Substitutions in an antibody Fv against ribonuclease VapC

This site on the bacterial ribonuclease VapC poses a mixed chemical problem. Its helices expose methionine, alanine and leucine near acidic side chains, while the adjoining loops present charges and bare backbone. A binder has to cover the nonpolar surface while compensating any polar groups that it takes away from water.

Target sequence: MVLVDTSVWIRFLANRAPFARQLDELLGQGEVCGHDFVMGELLIGDKGGRKQLLADYALMRQAPVVSHREVVEFVRQRRLHGRGIGWIDTHLLASALVSHIKLWTADPRLGEVARDLGIDYE

Starting antibody: VH: EVQLVQSGAEVKKPGSSVKVSCKASGGTISDSAVSWVRQAPGQGLEWMGVIVPIFDVTNYAQKFQGRVTITADESTSTAYMELSSLRSEDTAVYYCARDEKLQGSIDSWGQGTLVTVSS VL: NFMLTQPHSVSESPGKTVTISCTRSSGSIEKDNVQWYQQRPGSAPTTVIYENNKRPSGVPDRFSGSIDSSSNSASLTISGLKTEDEADYYCQSRDNKAKVLVFGGGTKLTVL

This is the structural model for those sequences.
């Protein structure tokens, strides 16, 4: 199971290699885990062409959302502040850790943090 | 704690339709998945389909595709399952089942609704 | 889709331990979490194990779940059997590719 960040989804939708083929393979194998905040980002960015994607996404297995308080503590304990990642990114890291799964991102800064935590997908 | 309360038992003739309701109390179904599962007399559990109400998205087991319609009314926290073209083998107890976190596990079951199809 | 195969029935004496198996026909048992439901006669199912080995609040710790990758199976273990444990038990997993729930055929536990 792999938690896939919004940055990878955007590249998949734009048919960008290698993301398009690699994500399509994971989807076909049922190895993709969804997240409410990624769904929210895909929804808010929809300009009218994502209805089927969002429907398929809604039926995927979902990683649990870690509570706000727990993520605040996670950011402090792991010193994740000031590393150029956003708040949603910290939630994805927390959800991947508690689920014992890898995080796949196309963002170099989030990728660095995921690698330091031992949960990068590559 | 969420409780799922289903509509009462029904007796139906072959060829007719039945619509079973499932109301959540003490919570909501909006951000949950609600599955429908049936059990014929003396038989095991059979998954029929699911709705994710917040997006009005459904998926049905191939066996029931074309005969089952699952809907939800978020304002009343109620899911519905309608099964058409009823046959005697559709006699079963019908359960609604909630997956609050979309984990693929059921965290709450309705009490069941007996539907009897008699010729 | 994969299938989940359970024994049709098992029996054991009060106070003893029983194990009910759930074998996955294709793909790894580790791929998708396994749940266990207890159904007493005339009643709705209730969840006794979720996420392979977790117990909902109110479920006694004598109920435990496990996964065995070598046999590609899950197991429900009930220790200190009581007559009230006499029920049908179903394993269930989710096929994330097909986005469907898969139930085992069920196991009738008799406590003699």
């Amino acid at each position: 199971m792999v938690l896939v960040d919004t940055s990878v989804w955007i590249r998949f939708l734009a048919n960008r290699a290698p993301f398009a083929r690699q994500l399509d393979e994971l989807l076909g194998q049922g190895e993709v885990c969804g997240h409410d905040f990624v769904m929210g980002e895909l929804l808010i960015g929809d300009k009218g062409g994502r209805k089927q994607l969002l429907a398929d996404y809604a039926l995927m297995r979902q990683a649990p959302v870690v509570s706000h308080r727990e993520v605040v503590e996670f950011v402090r304990q792991r010193r994740l502040h000031g590393r150029g990642i956003g708040w949603i990114d910290t939630h994805l890291l927390a959800s991947a850790l508690v689920s014992h799964i890898k995080l796949w991102t196309a963002d170099p800064r989030l990728g660095e943090v995921a690698r330091d935590l031992g949960i990068d997908y590559e | 704690e969420v409780q799922l309360v289903q509509s009462g038992a029904e007796v139906k003739k072959p060829g007719s339709s039945v619509k079973v309701s499932c109301k959540a109390s003490g919570g909501t179904i909006s951000d949950s998945a609600v599955s429908w599962v049936r059990q014929a007399p003396g038989q095991g559990l059979e998954w029929m389909g699911v709705i994710v109400p917040i997006f009005d998205v459904t998926n049905y087991a191939q066996k029931f595709q074309g005969r089952v319609t699952i809907t939800a009314d978020e304002s009343t926290s109620t899911a519905y399952m309608e099964l058409s073209s009823l046959r005697s083998e559709d006699t079963a107890v019908y359960y609604c089942a909630r997956d609050e976190k979309l984990q693929g596990s059921i965290d709450s079951w309705g009490q069941g609704t007996l539907v009897t199809v008699s010729s | 889709n994969f299938m989940l195969t359970q024994p049709h029935s098992v029996s054991e004496s009060p106070g003893k331990t029983v194990t009910i198996s759930c074998t996955r026909s294709s793909g790894s048992i580790e791929k998708d979490n396994v749940q266990w439901y207890q159904q007493r006669p005339g009643s709705a199912p209730t969840t006794v194990i979720y996420e392979n080995n977790k117990r909902p609040s109110g479920v006694p710790d004598r109920f435990s779940g496990s996964i065995d990758s070598s046999s590609n199976s899950a197991s429900l273990t009930i220790s200190g059997l009581k007559t009230e444990d006499e029920a049908d038990y179903y394993c269930q997993s989710r096929d994330n590719k097909a986005k469907v729930l898969v139930f085992g055929g069920g196991t009738k536990l008799t406590v003699l």

Numbering runs sequentially along each chain, without a standard antibody scheme. All structures here are computational predictions, and each outcome is calculated from the modelled interface rather than measured. Each mutant is compared with the incumbent, the best design so far, which is initially the starting antibody.

1. Heavy-chain L102H is predicted to bind about as well as the incumbent. In CDR-H3, Leu102 rests against target Gln62, and their backbones share a hydrogen bond. Histidine keeps that bond and trades the packing for contact with target Leu59 and a hydrogen bond to the backbone of target Ala58. The exchange appears roughly even, and leucine stays.

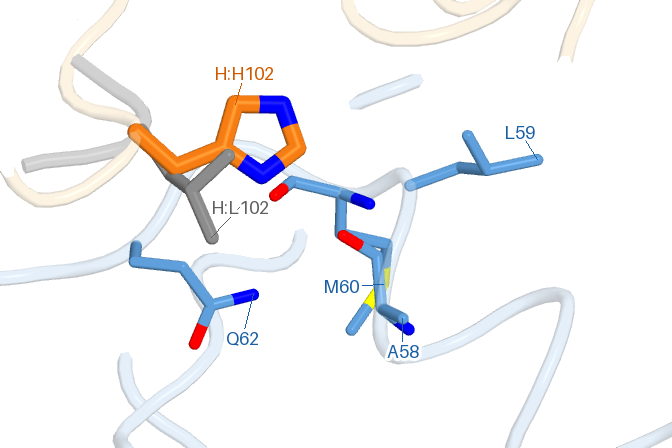
Heavy-chain L102H beside target Ala58, Leu59, Met60 and Gln62, with the old side chain gray, the new one orange and target residues blue. Each close-up shows one of several predicted models, with close polar atoms joined by dashes; the text counts only contacts that most of the models share.

2. Heavy-chain T58Y/light-chain K97L is expected to hurt binding. Position 58, in CDR-H2, only grazes target Leu59 as either threonine or tyrosine. In CDR-L3, Leu97 lies against target Gly28 and Gly30 but lacks the hydrogen bond that lysine makes to the Gly28 backbone. That loss is a plausible cause, although the substitutions are not tested separately. Neither is kept.

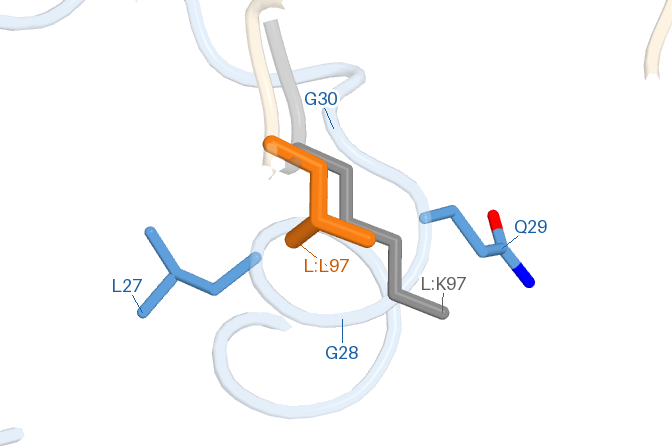
Light-chain K97L beside target Leu27, Gly28, Gln29 and Gly30.

3. Heavy-chain L102G is predicted to bind far more weakly. Leucine holds against target Gln62 through packing and a backbone hydrogen bond, but the glycine mutant cannot be placed reliably, so its contacts are unknown. Removing the side chain and freeing the backbone may leave CDR-H3 too flexible. The incumbent stands.

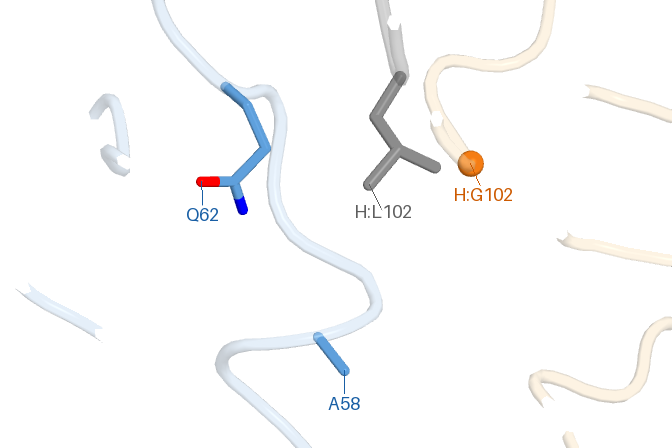
Heavy-chain L102G with target Ala58 and Gln62.

4. With light-chain K99R, the antibody is predicted to bind worse. Lys99 in CDR-L3 touches target Leu59. Arginine preserves this contact and also reaches target Asp56, forming a salt bridge. The contacts do not explain the decline, a reminder that a new charge pair need not be a net gain. Lysine is retained.

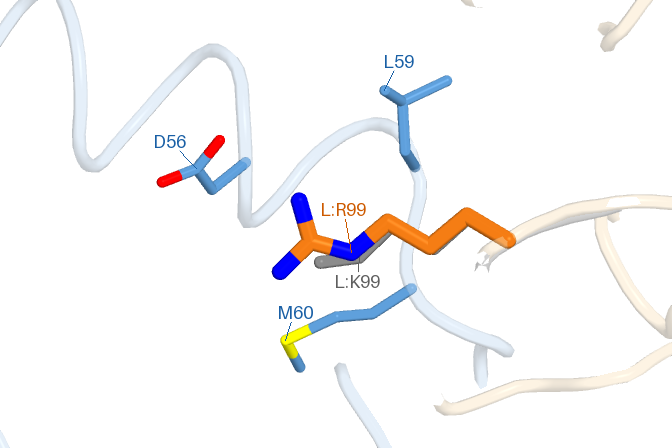
Light-chain K99R near target Asp56, Leu59 and Met60.

5. Heavy-chain V34I leaves predicted binding essentially unchanged. Neither side chain at this CDR-H1 position makes lasting contact with the target, so the extra methyl group probably has nothing to offer the interface. Valine stays.

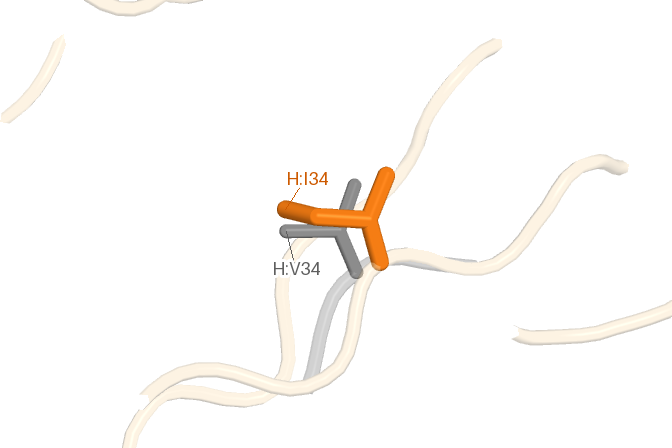
Heavy-chain V34I, with no target residue near enough to be drawn.

6. Heavy-chain V57W is expected to hurt binding severely. Valine in CDR-H2 sits against target Ala55 and Leu59. Tryptophan meets the same residues, but the binding pose shifts. Although new contacts form elsewhere, heavy-chain Leu102 loses its packing and backbone bond with target Gln62, and light-chain Asn96 loses its bond to target Gly30. The indole seems too bulky to fit without displacing other loops, and it is dropped.

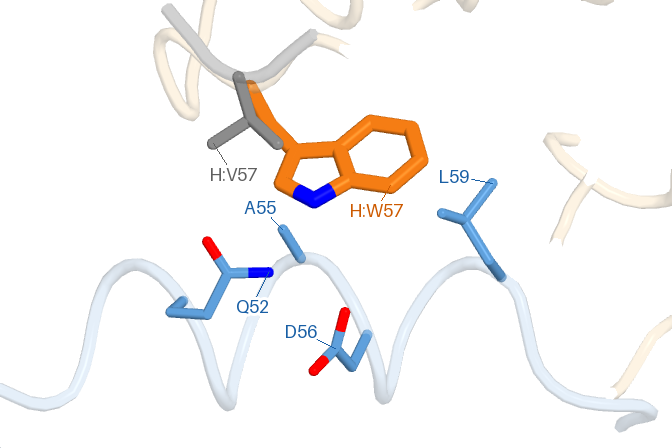
Heavy-chain V57W near target Gln52, Ala55, Asp56 and Leu59, with the old binder superimposed on the new pose.

7. Heavy-chain L102R is predicted to bind more tightly. Arginine preserves leucine's packing and backbone bond with target Gln62 and adds a salt bridge to target Asp36. Its aliphatic stem likely does the work of leucine while the charged tip reaches the carboxylate. Elsewhere, light-chain Asn96 moves its packing from target Arg61 to Gly30. This mutant becomes the incumbent.

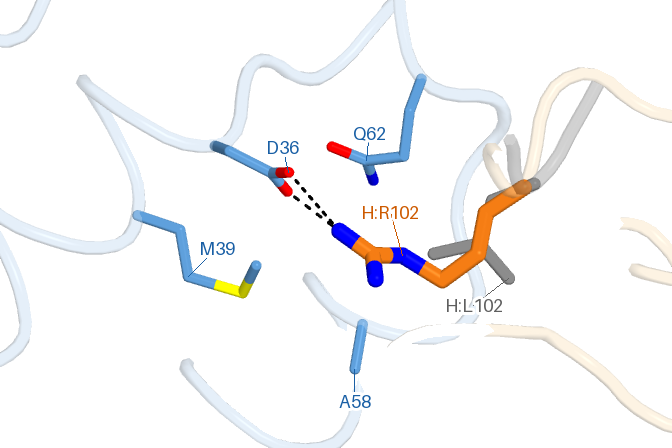
Heavy-chain L102R among target Asp36, Met39, Ala58 and Gln62.

8. For light-chain N96L, the prediction is much weaker binding. Asn96 in CDR-L3 hydrogen-bonds to the target backbone at Gly30, Val32 and Arg61, whereas leucine merely leans on Arg61. Heavy-chain Arg102 also loses its hold on target Gln62, and light-chain Arg94 its bond to target Leu59. New contacts, including a salt bridge from light-chain Asp32 to target Arg61, do not compensate. The amide appears to help position the wider interface, and asparagine stays.

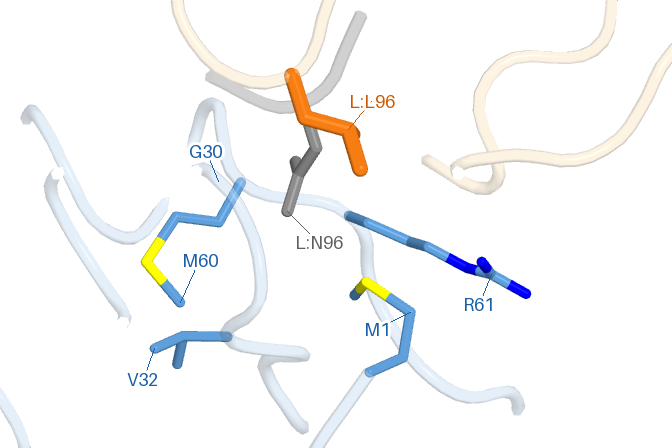
Light-chain N96L with target Met1, Gly30, Val32, Met60 and Arg61.

9. Heavy-chain V52W is predicted to bind far worse. In the incumbent, this CDR-H2 valine touches target Ala58, and tryptophan extends the contact to target Met39. The contacts alone do not account for the penalty, though the large ring may crowd its neighbours or strain the loop. The substitution is discarded.

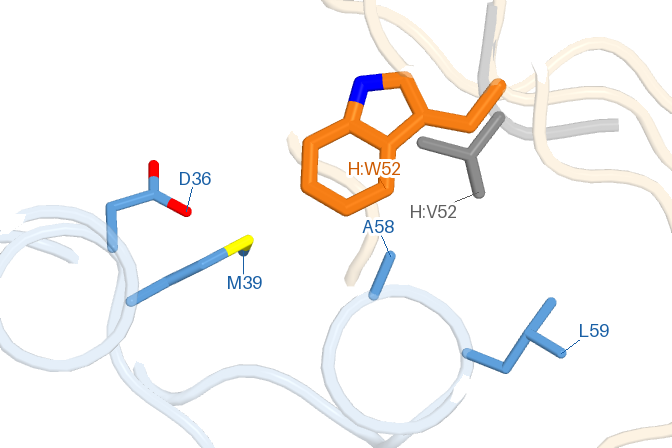
Heavy-chain V52W near target Asp36, Met39, Ala58 and Leu59.

10. Heavy-chain F55Y is expected to help binding. The CDR-H2 ring still covers target Met39 and Ala58, and its new hydroxyl forms a hydrogen bond with target Asp36. Tyrosine seems well suited to this boundary between nonpolar and acidic surface. Contacts also appear elsewhere: heavy-chain Val57 meets target Ala58, light-chain Lys97 bonds to the backbone of target Gly28, and light-chain Lys99 touches target Asp56. The new incumbent carries heavy-chain F55Y/L102R.

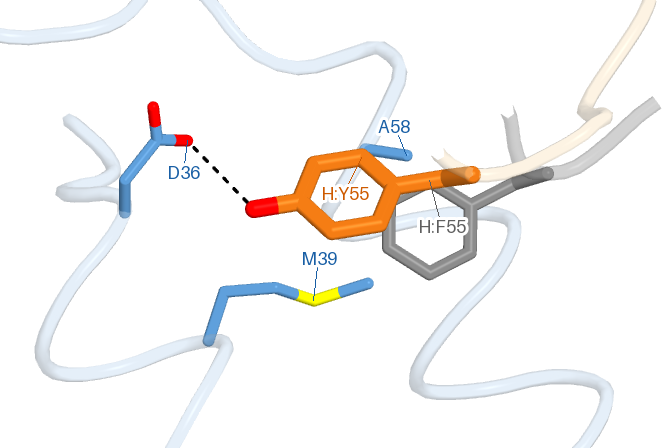
Heavy-chain F55Y beside target Asp36, Met39 and Ala58.

11. Heavy-chain Y55F/R102Q is predicted to bind much more weakly. Phenylalanine keeps the ring's packing, while glutamine keeps the contacts with target Gln62 and adds a bond to the backbone of target Ala58. However, both the hydrogen bond and the salt bridge to target Asp36 vanish, which probably explains the drop. Mutant 10 indicates that removing the hydroxyl carries a cost, but glutamine's share is not directly tested. Both substitutions are rejected.

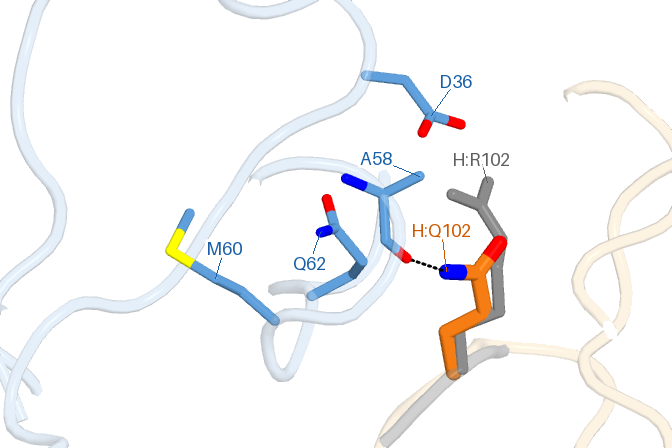
Heavy-chain R102Q with target Asp36, Ala58, Met60 and Gln62.

12. Light-chain N33Y/R94F is predicted to bind better. In CDR-L1, Asn33 scarcely reaches target Arg61, whereas tyrosine lies against it. In CDR-L3, Phe94 gives up arginine's hydrogen bond to the backbone of target Leu59, keeps contact with Met60 and also meets Arg61. Aromatic rings plausibly suit these long target side chains, although neither substitution can be credited alone. Heavy-chain Lys101 gains contact with target Pro64, while light-chain Lys97 and Lys99 trade the contacts gained in mutant 10 for packing against target Gln29 and Met60, respectively. Both substitutions join the incumbent.

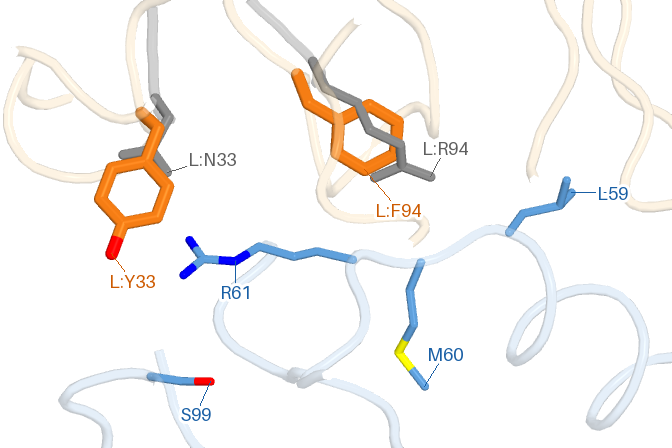
Light-chain N33Y/R94F near target Leu59, Met60, Arg61 and Ser99.

13. Heavy-chain V57I/light-chain D32N is expected to make little difference. Isoleucine in CDR-H2 covers target Ala55, Ala58 and Leu59 just as valine does. Position 32 in CDR-L1 remains peripheral, brushing target Met1 as aspartate and Arg61 as asparagine. Light-chain Phe94 loses contact with target Met60. These conservative substitutions appear tolerated together, but they are not carried forward.

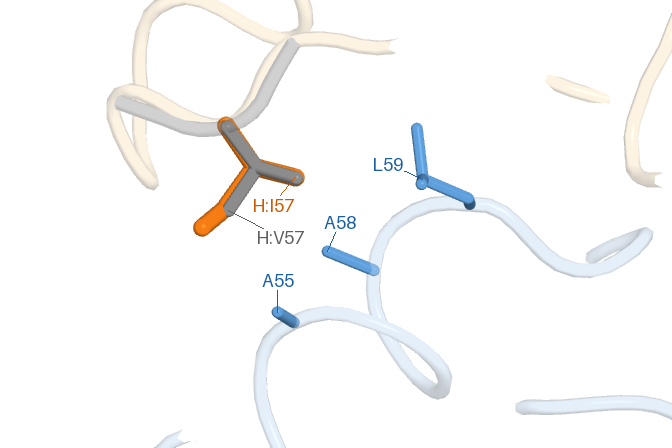
Heavy-chain V57I beside target Ala55, Ala58 and Leu59.

14. Light-chain F94M is predicted to bind on a par with the incumbent. Methionine contacts target Met60 and Arg61 as phenylalanine does, although light-chain Lys97 loses contact with target Gln29. This suggests that a sizeable nonpolar side chain suffices at this CDR-L3 position, with or without a ring. Phenylalanine stays.

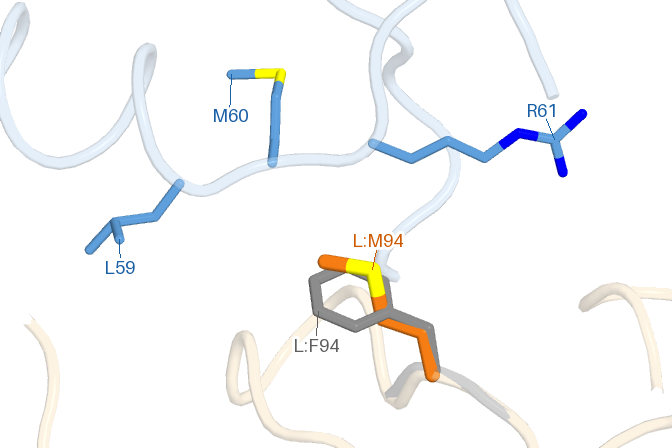
Light-chain F94M beside target Leu59, Met60 and Arg61.

The best design overall is mutant 12, which carries heavy-chain F55Y/L102R and light-chain N33Y/R94F. It is predicted to bind far better than the starting antibody, and its interface is modelled with confidence.

Final sequence: VH: EVQLVQSGAEVKKPGSSVKVSCKASGGTISDSAVSWVRQAPGQGLEWMGVIVPIYDVTNYAQKFQGRVTITADESTSTAYMELSSLRSEDTAVYYCARDEKRQGSIDSWGQGTLVTVSS VL: NFMLTQPHSVSESPGKTVTISCTRSSGSIEKDYVQWYQQRPGSAPTTVIYENNKRPSGVPDRFSGSIDSSSNSASLTISGLKTEDEADYYCQSFDNKAKVLVFGGGTKLTVL

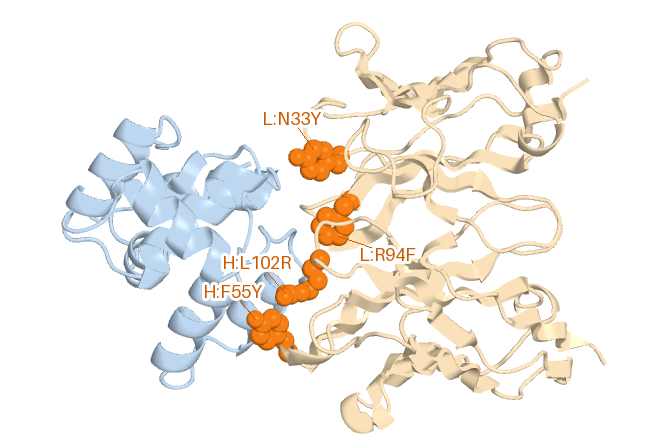
The whole final complex, with the target pale blue, the binder pale orange and side chains that differ from the start shown as orange spheres.

Against this target, the predictions favor side chains that engage target Asp36 while preserving the packing around it. Heavy-chain Tyr55 supplies a hydroxyl from a ring resting on target Met39 and Ala58, and heavy-chain Arg102 supplies a positive charge while keeping its backbone bond to target Gln62. Along the helical surface at target Ala55, Ala58 and Leu59, they favor compact aliphatic residues at heavy-chain positions 52 and 57.

At the target's loops, the predictions favor light-chain Asn96, a small amide that bonds to exposed backbone. Nearby, light-chain Lys31 pairs with target Glu31 in both the starting and final designs, though its contribution is untested. Target Met60 and Arg61 are best served by light-chain Tyr33 together with phenylalanine or methionine at light-chain position 94.

The predictions argue against tryptophan at heavy-chain position 52 or 57, glycine at heavy-chain position 102, leucine at light-chain position 96, and stripping target Asp36 of its partners. They also disfavor arginine at light-chain position 99 despite its salt bridge, so an added contact is worth keeping only when the modelled interface as a whole improves.